# A nanobody against a bacterial MarR family regulator

The target's only tryptophan sat in a helix at the binding site, on a surface that mixed leucines with charged side chains. That target was a bacterial DNA-binding transcriptional regulator of the MarR family, and the binder was a nanobody. All structures and outcomes here are model predictions, plausible but never measured.

Target sequence: MREEQDRAEHRLLGSDLAADPAFLLARARAVTSGAANARLAPLDLKVRSLSVLWLAGQDLEPTQRELSEFLGLDPSQVVALVDELQRRGLVERRPDERDRRSRIIVATAGGRELLEQGLTAVREAGDVSFANLTDRERKTLAELLTKVAFG

Starting nanobody, numbered sequentially rather than by an antibody scheme: QVQLQESGGGLVQPGGSLRLSCAASGFTIEFYTMSWVRQAPGEGREWVSAILSLSGVEYYADSVKGRFTIARDNVKNTLYLLMDSLKSDDTAVYYCARAPFYKGELIGRQIWGQGTQVTVSS

At the start, the binder's CDR1 lay along the target helix carrying Glu116, Leu119, Thr120 and Arg123. CDR2 reached target Trp54, Leu119 and Lys139, while CDR3 met the target loop from Asp59 to Glu61. Each design was made from the current lead, initially this starting sequence.

## The CDR1 contacts and the Asp59 loop

F27M left predicted affinity about the same. Binder Phe27 had only grazed target Glu116, and methionine made no lasting contact, so little seemed at stake there. The change was not kept.

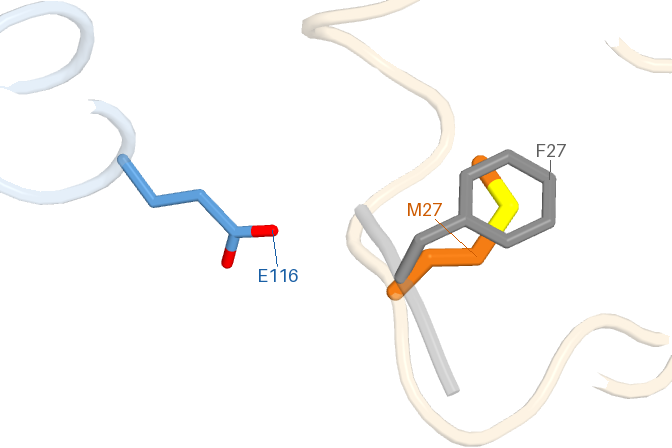
F27M beside target Glu116, with the old side chain gray, the new one orange and target residues blue. These views use one predicted model apiece and draw its polar contacts as dashes; only those that persist from model to model count as bonds in the text.

G108H was computed to weaken binding relative to the current lead. Binder Gly108 had brushed target Asp59, whereas histidine rested against target Leu60. However, binder Ile107 lost its own packing on Leu60, and binder Arg109 lost its backbone hydrogen bond to Asp59. The added bulk probably displaced its neighbours.

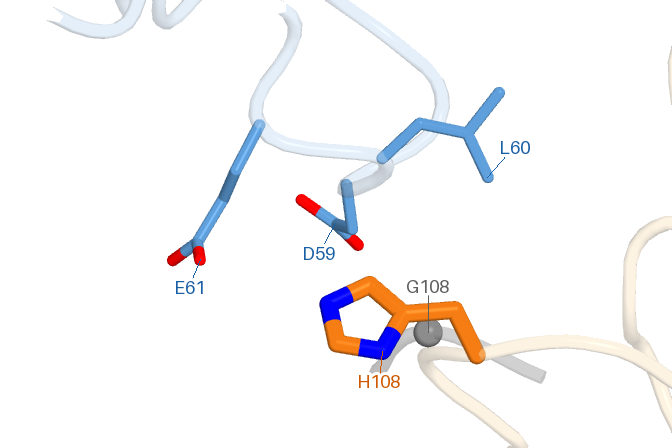
G108H with target Asp59, Leu60 and Glu61.

With F31I+S55Q+R98H, the binder was predicted to hold the target about as tightly as the current lead, which stayed in place. Binder Phe31 had packed against target Glu116, Leu119 and Thr120 and made a backbone hydrogen bond to Gln58; isoleucine touched Leu119 and Arg123. Binder Gln55 reached target Arg138, and binder Tyr32 gained a hydrogen bond to Glu116. Among the losses was the salt bridge from binder Arg98 to target Asp59. Gains and losses may have cancelled.

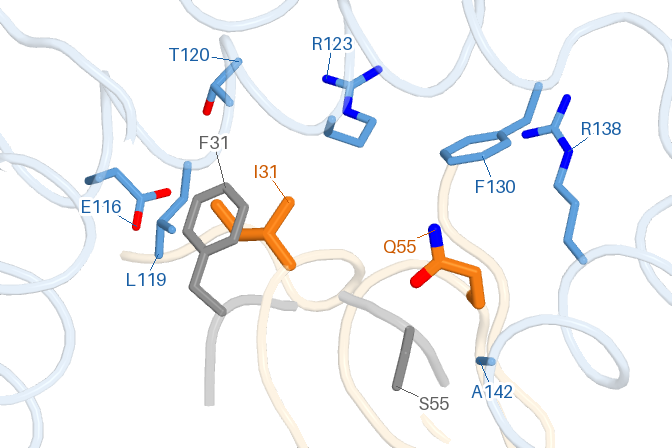
F31I+S55Q with target residues including Leu119, Arg123 and Arg138.

Following E30A, the modelled complex was less stable. Binder Glu30 had packed against target Arg123 and formed a salt bridge with it. Alanine, short and uncharged, did neither, which likely explained the decline.

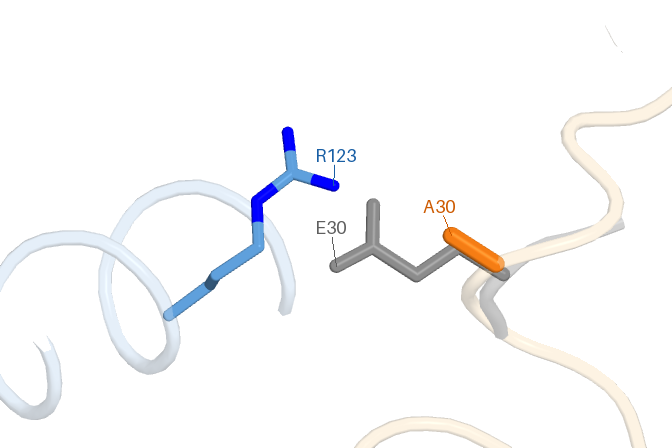
E30A opposite target Arg123.

Predicted affinity for G56D+R98H+R109Y was severely compromised. The changes removed two binder arginines that had paired with target Asp59 and Glu61, and replaced a glycine near target Lys139. The binder could not be placed reliably, so the new contacts were unknown and no single change could be blamed.

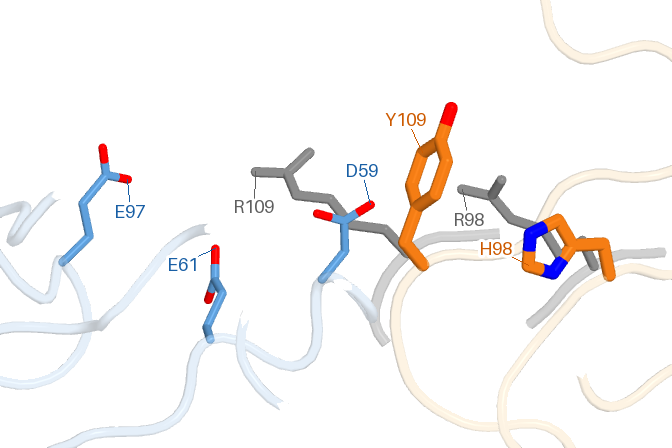
R98H+R109Y with target Asp59, Glu61 and Glu97.

Against the current lead, F31Q+G56Y+R109D was strongly negative for computed binding. Again no dependable arrangement emerged. Losing the ring of binder Phe31, enlarging binder Gly56 and putting an aspartate beside the target's acidic loop were all plausible costs, but they could not be separated.

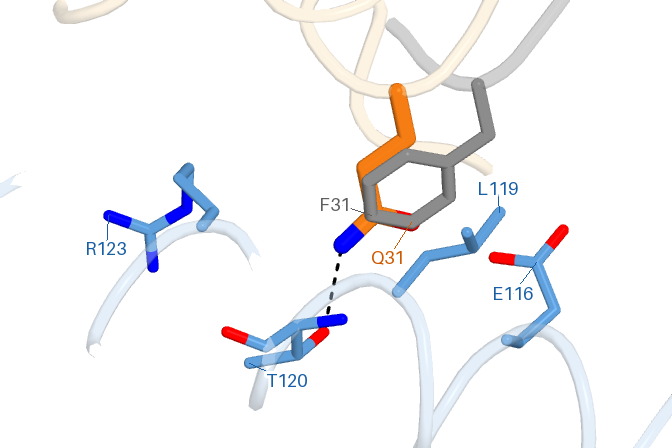
F31Q with target Glu116, Leu119, Thr120 and Arg123.

The binder carrying I29V+L52M+R109A was predicted to bind more tightly and became the current lead. Binder positions 29 and 52 had no steady target contact before or after. Ala109 still touched target Asp59 but gave up the backbone hydrogen bond to it and the salt bridge to Glu61. Binder Arg98 also lost its salt bridge, while binder Val57 gained packing against target Lys139. These contacts did not readily explain the improvement.

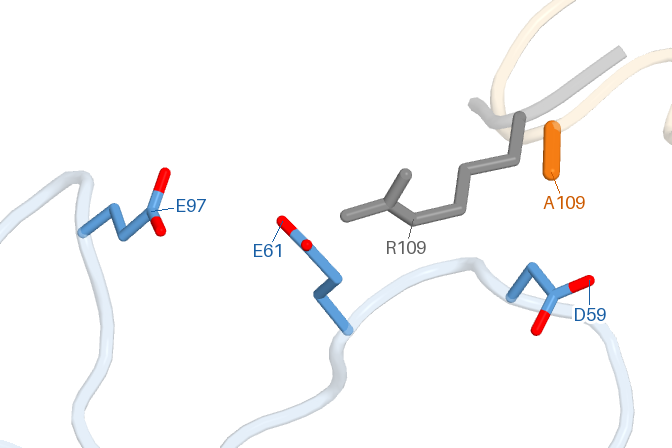
R109A with target Asp59, Glu61 and Glu97.

## The helical surface from Glu116 to Glu143

After F31T+S55W+P100W, the complex was predicted to be less stable. Binder Trp55 spread over target Phe130, Arg138, Leu141 and Ala142, and binder Trp100 added Gln58 and Asp59 to proline's contact with Leu60. Yet Thr31 kept only Leu119 of phenylalanine's three target partners, and binder Ile107 and Ala109 came off the target loop. The new contacts apparently did not repay those lost.

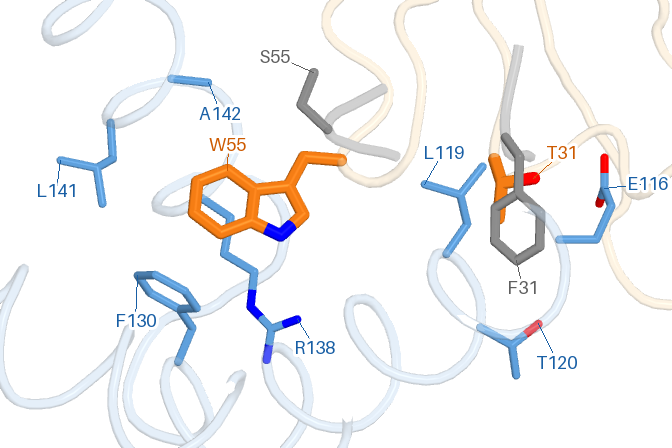
F31T+S55W with target residues including Leu119, Phe130, Arg138 and Leu141.

For E30L+Y32L+V57K, expected affinity fell sharply, and the model found no trustworthy placement. The design removed the charge that paired binder Glu30 with target Arg123 and a tyrosine that skimmed target Glu116. It also put lysine where binder Val57 had rested on target Lys139 and Glu143. A lost salt bridge and repulsion from Lys139 were possible causes.

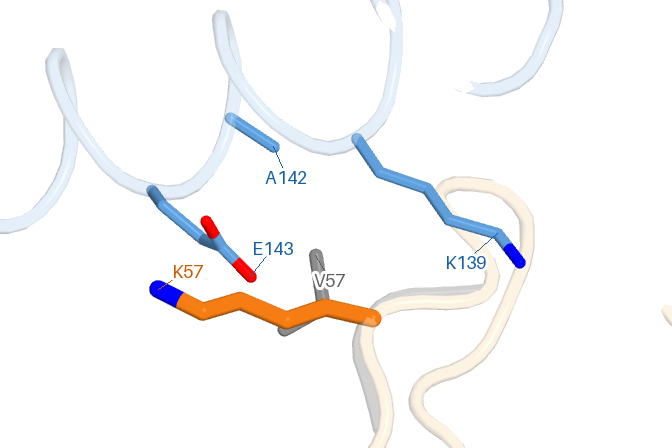
V57K laid onto the earlier design's pose, with target Lys139, Ala142 and Glu143.

E30A, now made on the current lead, was again unfavourable for computed binding. The salt bridge to target Arg123 dwindled to a glancing touch, and binder Val57 left target Lys139. Binder Arg98 regained its bridge to target Asp59, evidently without compensating. The same result in two backgrounds suggested that the Glu30 pairing mattered in itself.

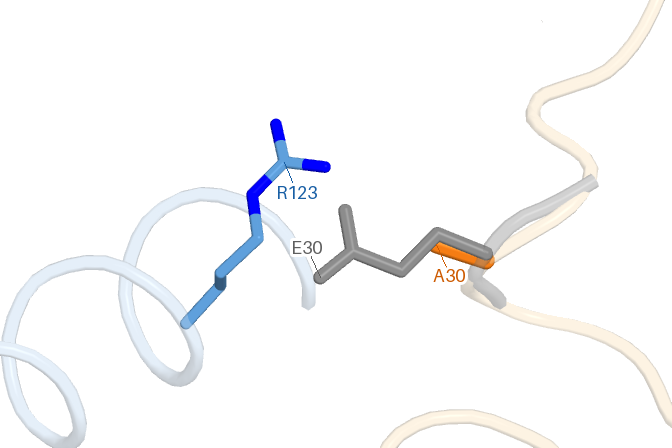
E30A beside target Arg123.

With F31N+Y102R+A109R, the binder was predicted to grip the target more tightly, and all three changes were carried forward. Binder Asn31 kept the packing against target Leu119 and hydrogen-bonded to Thr120 and Arg123, while binder Tyr32 took up target Glu116. The restored Arg109 formed a salt bridge with target Asp59 and a backbone hydrogen bond with Gln58. Binder position 102 made no steady contact as either residue.

There were apparent costs: binder Arg109 lay near target Arg112, binder Glu30 approached target Asp127, and binder Leu54 left target Trp54. The new polar bonds may have outweighed the like charges and lost packing, but no change could be credited alone.

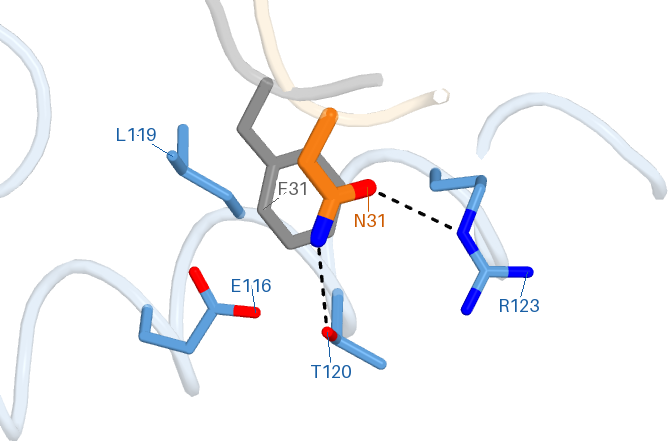
F31N with target Glu116, Leu119, Thr120 and Arg123.

## The patch around Ala142

Following S55W, the modelled complex was about equally stable, and serine was retained. Binder Ser55 had scarcely reached target Lys139 and Ala142, whereas tryptophan covered Phe130, Arg138, Leu141 and Ala142. Binder Glu30 also no longer sat close to target Asp127. The contacts did not explain why this brought no benefit.

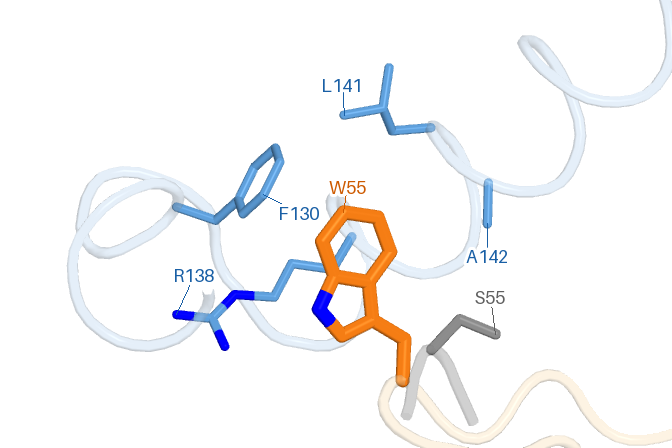
S55W with target Phe130, Arg138, Leu141 and Ala142.

Predicted affinity for S55D was reduced. Aspartate packed against target Ala142 more closely than serine had, but formed no salt bridge. Since the much larger tryptophan was tolerated, the likelier problem was charge, perhaps a carboxylate partly shielded from water without a partner.

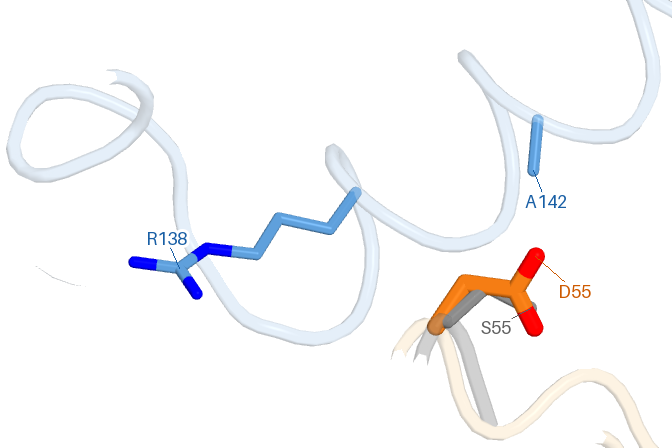
S55D with target Arg138 and Ala142.

## Around Leu60 and Leu119

P100N was computed to bind less well than the current lead. Binder Pro100 had packed against target Gln58 and Leu60. Asparagine hydrogen-bonded to Gln58 but lost Leu60, and binder Arg109 stopped packing against Gln58. Proline's nonpolar ring probably suited the leucine better, and its rigidity may have helped shape CDR3.

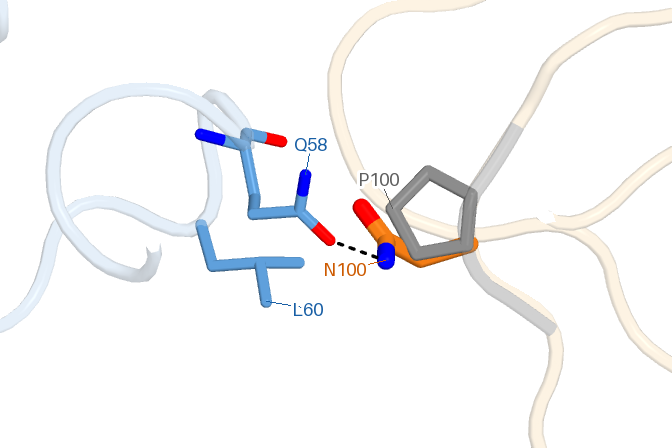
P100N with target Gln58 and Leu60.

With N31L, the binder was expected to bind more tightly, and the change was kept. Leucine traded asparagine's hydrogen bonds for packing across target Leu119, Thr120 and Arg123, although binder Thr28 lost its backbone hydrogen bond to target Glu116. Threonine's methyl group and arginine's carbon chain can extend a nonpolar surface, which may be why leucine suited this patch.

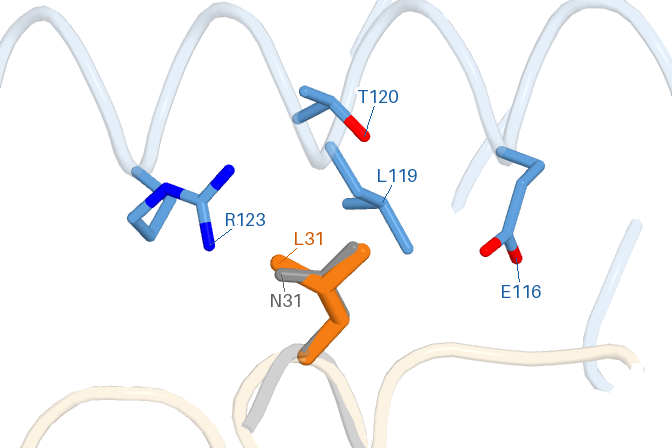
N31L with target Glu116, Leu119, Thr120 and Arg123.

## The whole interface

The best design overall differed from the start by I29V+F31L+L52M+Y102R, with position 109 back at arginine. It was predicted to bind far better than the starting nanobody, and its interface was modelled with confidence.

Final sequence: QVQLQESGGGLVQPGGSLRLSCAASGFTVELYTMSWVRQAPGEGREWVSAIMSLSGVEYYADSVKGRFTIARDNVKNTLYLLMDSLKSDDTAVYYCARAPFRKGELIGRQIWGQGTQVTVSS

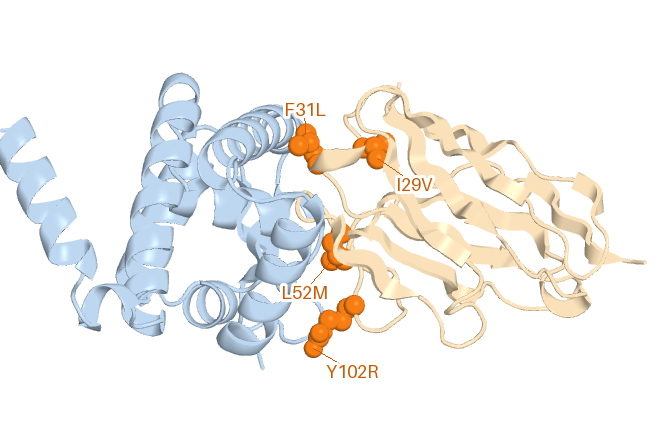
The final complex, with the target pale blue, the binder pale orange and side chains that differ from the start as orange spheres.

The predictions favoured a CDR1 with glutamate at position 30 to pair with target Arg123, leucine at 31 to cover target Leu119 and Thr120, and tyrosine at 32 to bond with target Glu116. In CDR3, they favoured nonpolar Pro100 and Ile107 against target Leu60, and glycine over histidine at 108. Binder Arg109 engaged target Gln58 and Asp59, though one improved design had alanine there. In CDR2, Leu54 rested on target Arg123, while Val57 and Glu58 offered target Lys139 packing and an opposite charge. Of these positions, only 30, 31, 100 and 108 were tested singly.

The predictions argued against removing the acid at binder position 30, adding one at 55, or exchanging Pro100 for asparagine, and extra bulk at 55 bought nothing. All three designs with large predicted losses combined a change at binder position 56 or 57 with removal of a salt-bridging residue, so such combinations warranted the most caution.